Minibinder design against an XVIPCD domain-containing protein

The target is an XVIPCD domain-containing protein from Gammaproteobacteria, and the sequence used may cover just one domain. The site spans several strands and the loops and helices beside them. A 65-residue minibinder meets it mainly through its first and third helices. All structures and binding outcomes here come from computation, not experiment.

Target sequence: MEAPATPPSSATAQQEPEAPPAPLLPTQPEHPDHALYQQVRTGVATLDAKHGRTFDEASERMTASLLVLAKDNDLDRVDHVLLSNATAGKPAGHTLFVVQGEPSDPAHQRAAMPTELAAQTSVEESMQQFDAVSREAHQRVIANQLEQQLEDQRVQQDIQIRAASMG

Starting binder sequence: MTREQREQNRAYRRLQREFIRAFRAGGQSPAELYERFAYQARRSLPDDFYDFFISVIRATLRRAA

Structure prediction before any mutation:
Amino acid sequence: MEAPATPPSSATAQQEPEAPPAPLLPTQPEHPDHALYQQVRTGVATLDAKHGRTFDEASERMTASLLVLAKDNDLDRVDHVLLSNATAGKPAGHTLFVVQGEPSDPAHQRAAMPTELAAQTSVEESMQQFDAVSREAHQRVIANQLEQQLEDQRVQQDIQIRAASMG
Amino acid sequence: MTREQREQNRAYRRLQREFIRAFRAGGQSPAELYERFAYQARRSLPDDFYDFFISVIRATLRRAA
């Protein structure tokens, strides 16, 4: 069974001649990546809560930056937002991670970026980056589909033109 | 995102995929896999990516042993 749907946040009546082709933002419910945005936001809020912090403007900037990171690395979902451990050269929390999947699953996906960069990049800059990485992600899907078609043709030819071997 | 950051994340993802493939294929012991991938990670990943990668493969290999 699935959880109940989120209730609508607000109702605003708009006039019919709403004209301009404004770009959709992932913060809007109509955007196809809105669920990804919400997952990142929840992960940042959870991280803030674990450290006794209130979700603030830096958290908003981190959310937008991590959304870009997730999209640029082809994550379909963000299940966790984590901070790095201390290393010899860097203090604990220097790096943020977005995670898709269970930590116990060796196939789970992760991506990282510097925490300070995530907190300092403006939401507006991150949304511009999001648009750019979304175009690039679409181009990668097209390229992978073409590569898969060529590989399928190569495999079909190899199966039909089989040479005997000892192996 | 800088191109450098993109390259680091892609390098991490590629190394992780190589590990999963080698782990599932069999033919190497957990110790052999650890040595192989710890060496590769040390050469190709920054410290914080290295630390994270090592913790993941160590947990995975411990469970298999």
């Amino acid at each position: 069974m699935e959880a109940p749907a989120t209730p609508p946040s607000s109702a605003t009546a708009q006039q019919e001649p709403e004209a301009p082709p404004a770009p959709l933002l992932p913060t809007q419910p109509e955007h196809p990546d809105h669920a990804l945005y919400q997952q990142v936001r929840t992960g940042v809020a959870t991280l803030d809560a674990k450290h006794g912090r209130t979700f603030d403007e830096a958290s908003e900037r981190m959310t937008a930056s991590l959304l870009v990171l997730a999209k640029d690395n082809d994550l379909d979902r963000v299940d966790h937002v984590l901070l790095s451990n201390a290393t010899a050269g860097k203090p604990a929390g220097h790096t943020l991670f977005v995670v898709q999947g269970e930590p116990s699953d060796p196939a789970h996906q992760r991506a990282a970026m510097p925490t300070e960069l995530a907190a300092q990049t403006s939401v507006e800059e991150s949304m511009q980056q999001f648009d750019a990485v979304s175009r690039e992600a679409h181009q990668r899907v097209i390229a992978n589909q073409l590569e898969q078609q060529l590989e399928d043709q190569r495999v079909q030819q190899d199966i039909q033109i089989r040479a005997a071997s000892m192996g | 995102m800088t191109r450098e950051q993109r390259e680091q994340n892609r390098a991490y993802r590629r190394l992780q995929r190589e590990f999963i493939r080698a782990f599932r294929a069999g033919g190497q012991s957990p110790a052999e896999l650890y040595e192989r991938f710890a060496y590769q990670a040390r050469r190709s990943l920054p410290d914080d990516f290295y630390d994270f990668f090592i913790s993941v493969i160590r947990a995975t290999l411990r469970r298999a042993a």

Each design is compared with the parent, the best binder up to that point, and its substitutions carry forward only if it becomes the parent. Substitutions are always in the binder, and residues numbered above 65 belong to the target.

1. The design combines p.Asn9Asp and p.Tyr12Glu in helix 1 with p.Asp47Leu in helix 3. Asn9 packs against target Asn73 and Ala111 and hydrogen-bonds to the Ala112 backbone, Tyr12 lies against Arg110, and Asp47 touches Thr87. The set is predicted to be strongly detrimental to binding, and no reliable complex emerges. Aspartate lacks asparagine's hydrogen-bond donor, which may matter, but the three effects cannot be separated.

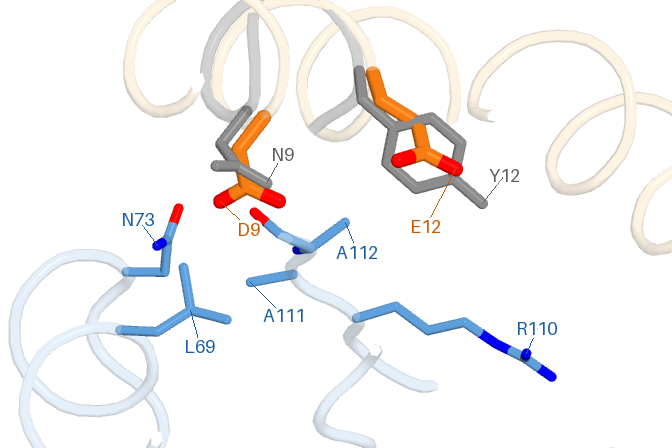
Close-up of p.Asn9Asp and p.Tyr12Glu laid onto the parent's pose near target Asn73, Arg110 and Ala112, with old side chains gray, new ones orange and target residues blue. Dashes in these pictures mark polar contacts in a single prediction; the text goes by what most predictions agree on, which may be fewer bonds.

2. The single substitution p.Arg6Gln replaces a helix 1 arginine that packs against target Asp72 and forms salt bridges with Asp72 and Glu136. Afterward, the binder is predicted to bind more loosely. Its placement becomes uncertain, so it is unclear whether the cost lies in charge or in packing by the smaller side chain.

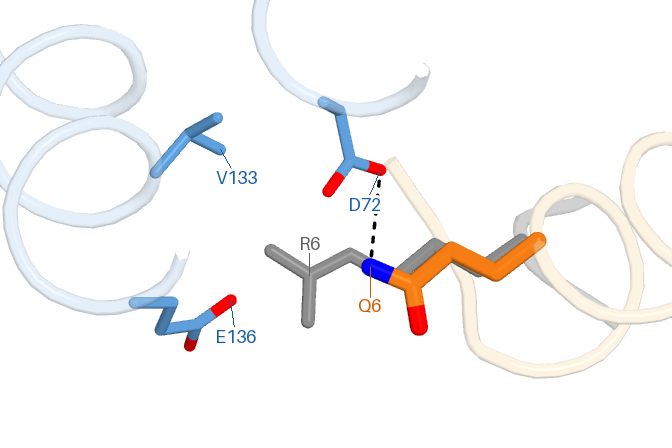
Close-up of p.Arg6Gln with target Asp72, Val133 and Glu136.

3. Here p.Asn9Asp accompanies p.Phe52Ala and p.Thr60Met. Asn9 bonds to the target's Ala112 backbone, while in helix 3 Phe52 rests on Arg110 and Thr60 on Pro106. The predicted change in binding is a large decrease, with no dependable pose. Removing an aromatic ring and a hydrogen-bond donor together could plausibly loosen both helices.

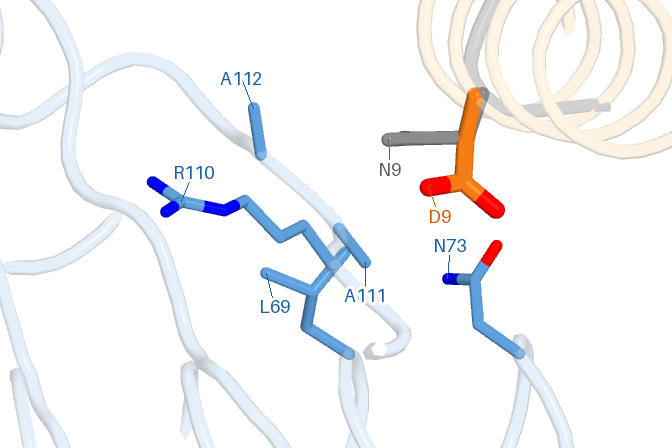
Close-up of p.Asn9Asp laid onto the parent's pose, with target Asn73, Ala111 and Ala112.

4. Helix 1 receives p.Arg6Lys, p.Asn9Leu and p.Arg10Trp. Arg6 pairs with target Asp72 and Glu136, Asn9 bonds to Ala112, and Arg10 sits near the like-charged Arg140. These substitutions are predicted to harm binding severely, and the binder cannot be placed with confidence. Leucine cannot reproduce the Asn9 side-chain hydrogen bond, though the other substitutions may also contribute.

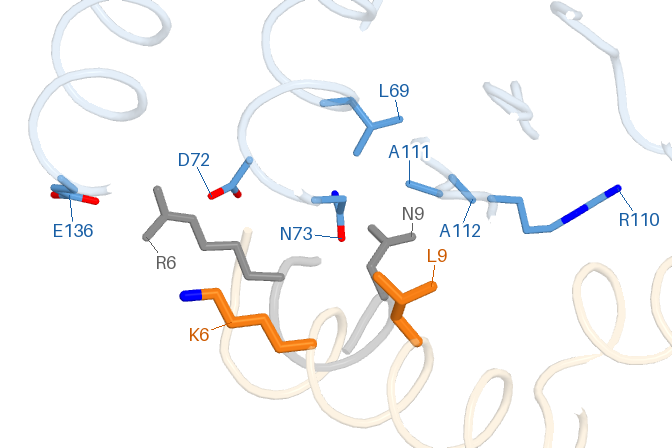
Close-up of p.Asn9Leu and p.Arg6Lys with target Asp72, Asn73, Ala112 and Glu136.

5. Helix 3 receives p.Asp47Glu, p.Asp51Ala and p.Phe52Tyr. Asp47 packs on target Thr87, Asp51 grazes Asn85 and Thr87, and Phe52 lies against Arg110. The binder is now predicted to bind tighter, and this design becomes the parent. Glu47 hydrogen-bonds to Thr87 and the backbone of Ala88 and Gly89. Tyr52 packs against and bonds to His108 and Arg110, and also bonds to the Pro103 backbone. Ala51 has no lasting contact. Glutamate's reach and tyrosine's hydroxyl seem to suit these polar surfaces, although neither is tested alone here.

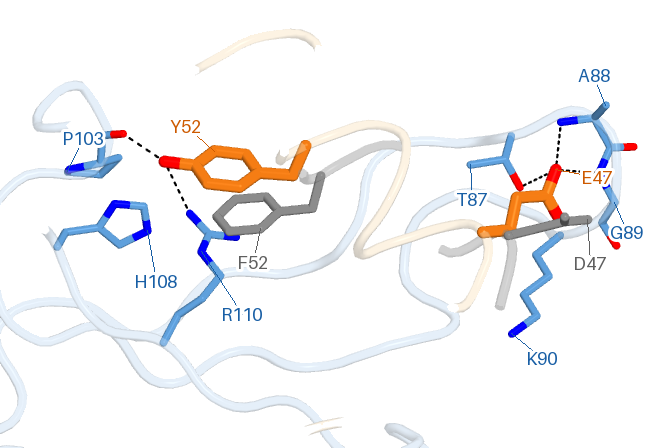
Close-up of p.Phe52Tyr and p.Asp47Glu with target Thr87, Gly89, Pro103, His108 and Arg110.

6. The design makes p.Tyr12Leu, p.Gln16Leu and p.Glu47Asp. Tyr12 packs on target Arg110, Gln16 bonds to the backbone of Pro106 and His108, and Glu47 engages the Thr87 loop. Predicted binding falls sharply, and no trustworthy pose remains. The starting binder docks with Asp47, so suspicion falls more on the leucines, which remove a ring and a hydrogen-bonding amide.

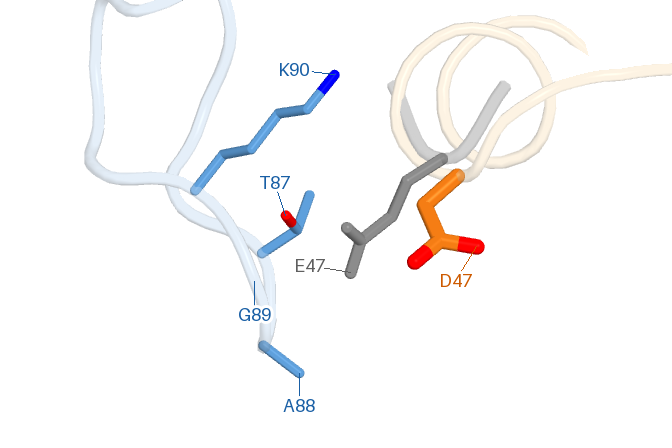
Close-up of p.Glu47Asp with target Thr87, Ala88, Gly89 and Lys90.

7. Next come p.Arg6His, p.Asp48Asn and p.Thr60Phe. Arg6 pairs with the target's acidic residues, Asp48 packs against and bonds to Thr95 on a strand, and Thr60 touches Pro106. The combination is predicted to be very unfavorable for binding. Without a credible model of the complex, the responsible substitution cannot be identified.

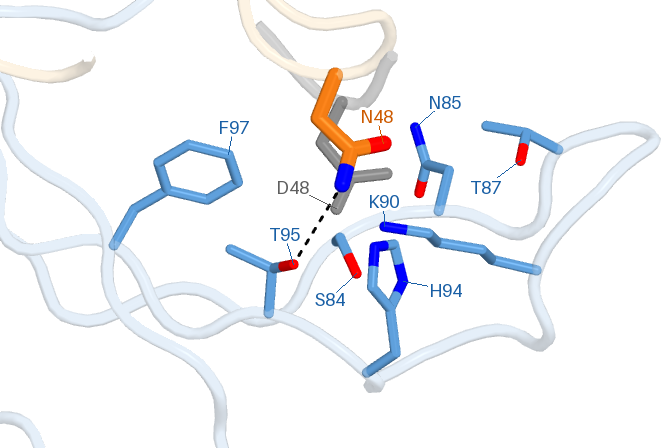
Close-up of p.Asp48Asn with target Lys90, Thr95 and Phe97.

8. Alone, p.Tyr52Met replaces the ring that contacts target His108 and Arg110 and bonds to the Pro103 backbone. With it, the binder is expected to bind less tightly. Met52 packs on Phe97 and Arg110 but makes no hydrogen bonds, and binder Val56 regains a contact with His108. Flexible hydrophobic packing appears to be an incomplete replacement for a ring with a polar tip.

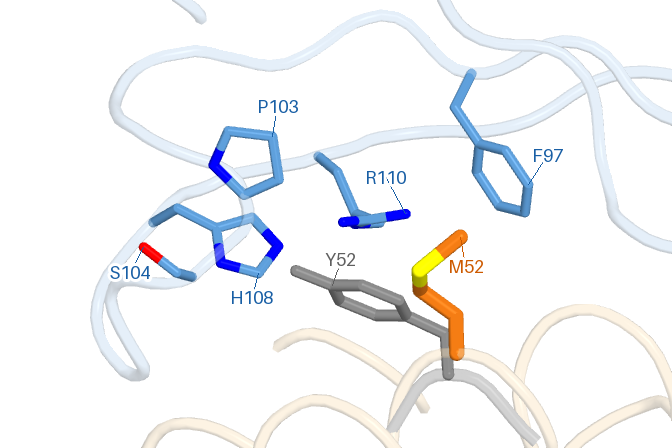
Close-up of p.Tyr52Met with target Phe97, Pro103, His108 and Arg110.

9. The substitution p.Glu47Pro changes the residue that bonds to target Thr87, Ala88 and Gly89. The predicted effect on binding is a decrease. Pro47 has no steady contact with the target, and binder Tyr52 loses its bond to Pro103. Proline offers the loop no polar side chain and may also alter the local shape of helix 3.

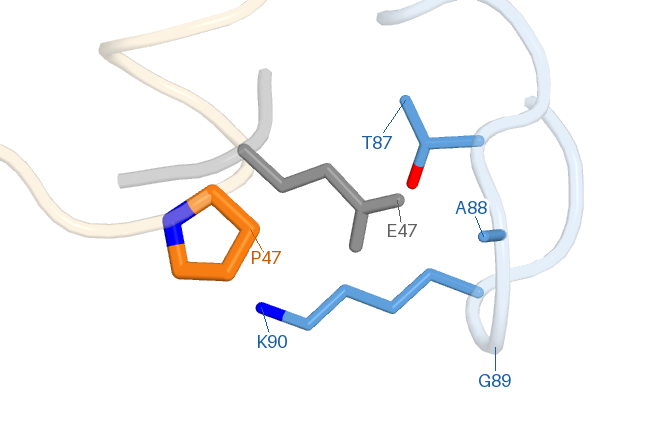
Close-up of p.Glu47Pro with target Thr87, Ala88 and Gly89.

10. The design joins p.Met1Thr, p.Asn9Tyr and p.Asp48Glu. Met1, at the binder's N-terminus, packs on target Leu69 and bonds through its backbone to Gln129. Asn9 sits against Asn73, Ala111 and Ala112, and Asp48 against Thr95. Together the substitutions are predicted to be highly detrimental to binding, leaving no convincing pose. Tyrosine may be too bulky for the space at position 9, but it is not tested alone.

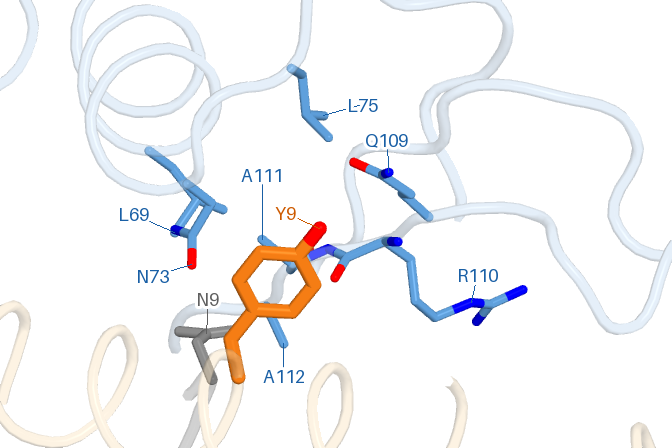
Close-up of p.Asn9Tyr laid onto the parent's pose, with target Leu69, Asn73, Ala111 and Ala112.

11. This design carries p.Gln5Ile, p.Asp48Thr and p.Ala51Asp. Gln5 in helix 1 touches target Pro114, Asp48 bonds to Thr95, and Ala51 has no steady partner. The resulting binder is predicted to bind tighter and becomes the parent. Ile5 packs on Met113 and Pro114, and binder Met1 gains contacts with Val68 and Met113. Thr48 packs on Thr95 and Phe97, while Asp51 only brushes Thr87. Better coverage of nonpolar surface is a plausible reason, though no single substitution can take the credit.

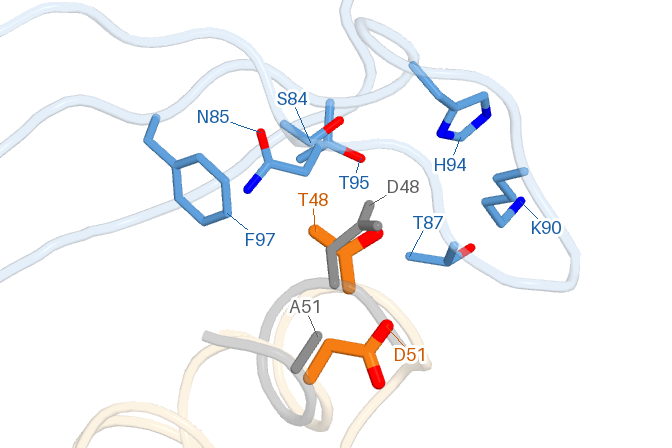
Close-up of p.Asp48Thr and p.Ala51Asp with target Thr87, Thr95 and Phe97.

12. The substitutions are p.Arg10Glu, p.Ile20Leu and p.Phe49Tyr. Arg10 has no steady contact, Ile20 in helix 1 rests on target Pro106 and Ala107, and Phe49 in helix 3 packs on Phe97, Arg110, Ala111 and Ala112. Predicted binding shows essentially no change, and the parent stays. Glu10 finds no partner, Leu20 keeps the same ones, and Tyr49 trades Ala111 packing for a bond to the Ala112 backbone. The interface seems largely preserved.

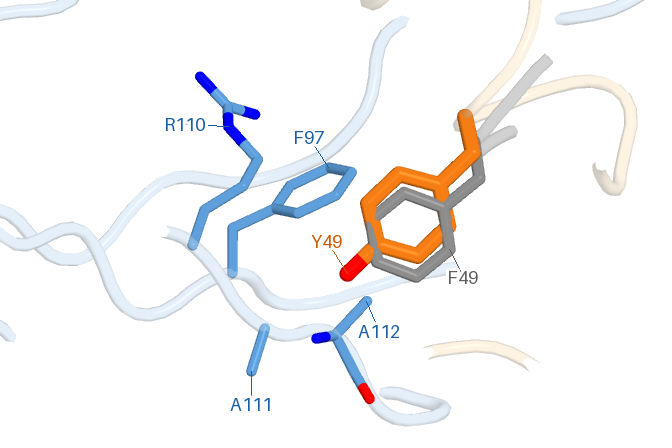
Close-up of p.Phe49Tyr with target Phe97, Arg110, Ala111 and Ala112.

13. With p.Thr48Ser, a methyl group is removed from the residue packed on target Thr95 and Phe97. This is predicted to be neutral for binding. Ser48 keeps both contacts and hydrogen-bonds to Thr95, suggesting that either small hydroxyl side chain fits.

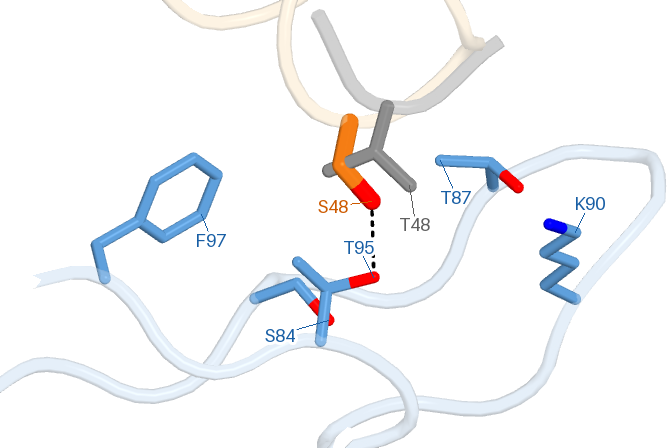
Close-up of p.Thr48Ser with target Thr95 and Phe97.

14. The substitution p.Asp51Glu lengthens a side chain that only skims target Thr87. The binder is expected to bind about as before. Glu51 packs on Thr87, while binder Ile5 loses its Met113 contact. Position 51 appears to be peripheral.

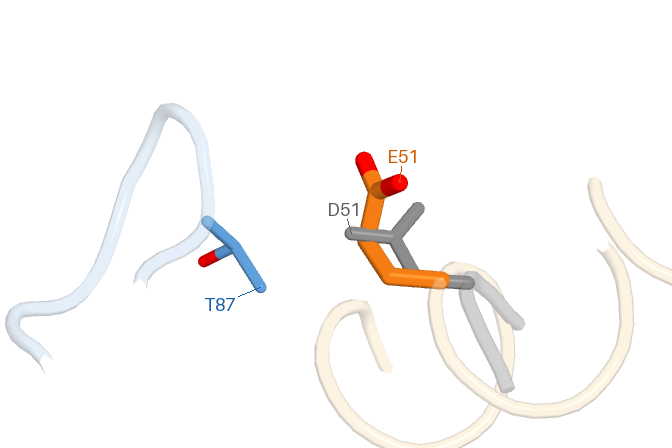
Close-up of p.Asp51Glu with target Thr87.

15. Helix 1 takes p.Ile5Phe, p.Tyr12Arg and p.Arg13Lys. Ile5 packs on target Met113 and Pro114, Tyr12 lies on Arg110, and Arg13 bonds to Asn73. The prediction is a steep decrease in binding, with no reliable placement. Arg12 could repel Arg110 and Phe5 could crowd its site, but neither idea is tested separately.

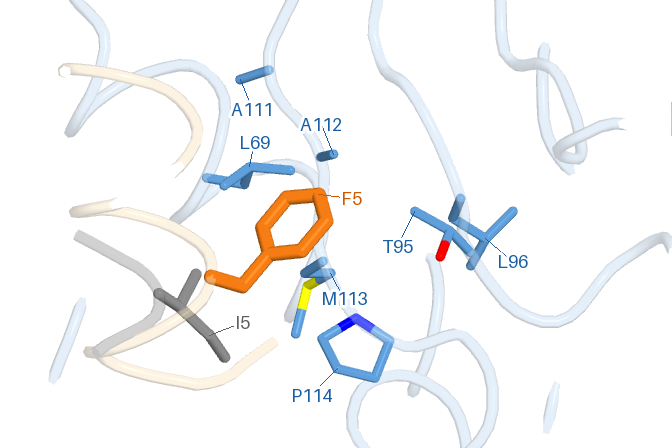
Close-up of p.Ile5Phe laid onto the parent's pose, with target Leu69, Met113 and Pro114.

16. The design combines p.Ile5Leu, p.Arg24Gln and p.Glu47Phe. Ile5 contacts target Met113 and Pro114, Arg24 in helix 1 grazes Ala107, and Glu47 bonds to Thr87 and the Gly89 backbone. The set is predicted to be detrimental to binding. Leu5 keeps its partners, Gln24 has none, and Phe47 packs on Thr87 without hydrogen bonds. Binder Phe49 also loses contact with Phe97. The missing bonds at position 47 are a likely cause, consistent with design 9.

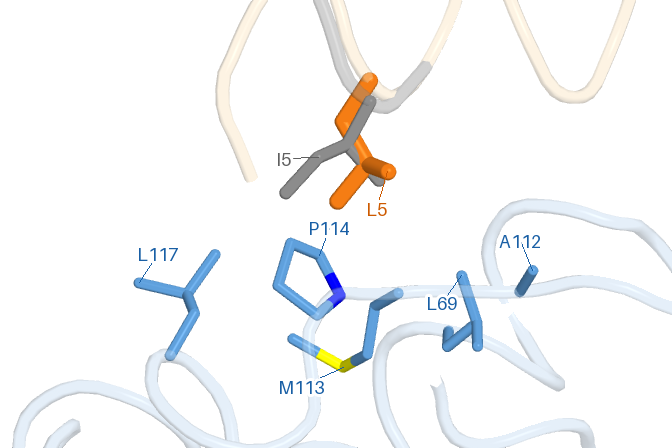
Close-up of p.Ile5Leu with target Met113, Pro114 and Leu117.

17. On its own, p.Phe49Asp replaces the ring packed on target Phe97, Arg110, Ala111 and Ala112. After this substitution, the binder is predicted to bind much tighter, and it becomes the parent. Asp49 gives up that packing and forms a salt bridge with Arg110. Binder Asn9 gains a hydrogen bond to Arg110, while Tyr52 loses its own. Pairing the arginine's charge appears to be worth more here than covering it with either phenylalanine or tyrosine.

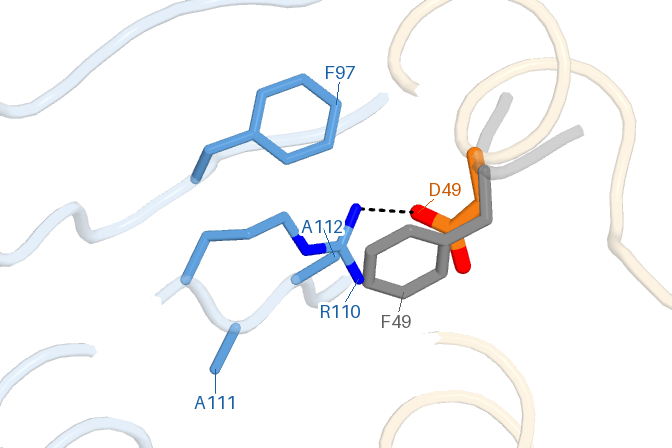
Close-up of p.Phe49Asp with target Phe97, Arg110, Ala111 and Ala112.

18. The substitution p.Arg6Tyr replaces the arginine that packs on target Asp72 and pairs with Asp72 and Glu136. The predicted change in binding is negligible, so the parent stays. Tyr6 still packs on Asp72 but forms no salt bridges. Charge therefore seems dispensable in this parent. The contrast with glutamine in design 2 may reflect side-chain size or the different parent.

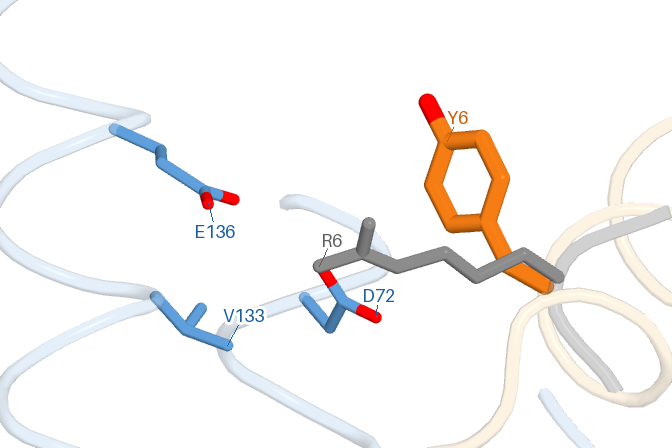
Close-up of p.Arg6Tyr with target Asp72, Val133 and Glu136.

The best binder overall is design 17, which has a confidently modelled interface and is predicted to bind far better than the start. It carries p.Gln5Ile, p.Asp47Glu, p.Asp48Thr, p.Phe49Asp and p.Phe52Tyr, with position 51 back at aspartate.

Final binder sequence: MTREIREQNRAYRRLQREFIRAFRAGGQSPAELYERFAYQARRSLPETDYDYFISVIRATLRRAA

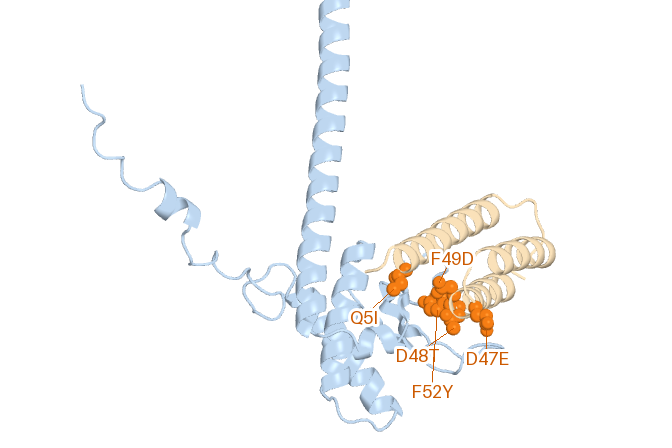
The whole final complex, with the target pale blue, the binder pale orange and side chains that differ from the start shown as orange spheres.

The predictions favor a binder that surrounds target Arg110, with aspartate at position 49 to pair its charge, Asn9 to hydrogen-bond to it, and tyrosines at 12 and 52 to pack against it. Tyr52 also bonds to His108. They favor glutamate at 47 for the Thr87 loop, threonine or serine at 48 against Thr95, and nonpolar Met1 and Ile5 near Met113. Position 6 accepts arginine or tyrosine against Asp72. Binder Arg13, Gln16 and Arg63 add hydrogen bonds, and Ile20, Val56 and Thr60 cover Pro106, though none of these is tested alone. Positions 10 and 51 appear tolerant.

The predictions argue against glutamine at 6, proline and probably phenylalanine at 47, methionine at 52, and an aromatic ring in place of Asp49. Every design that replaces Asn9 or Tyr12 loses its reliable pose. Those substitutions always come with others, but both residues are safest left in place.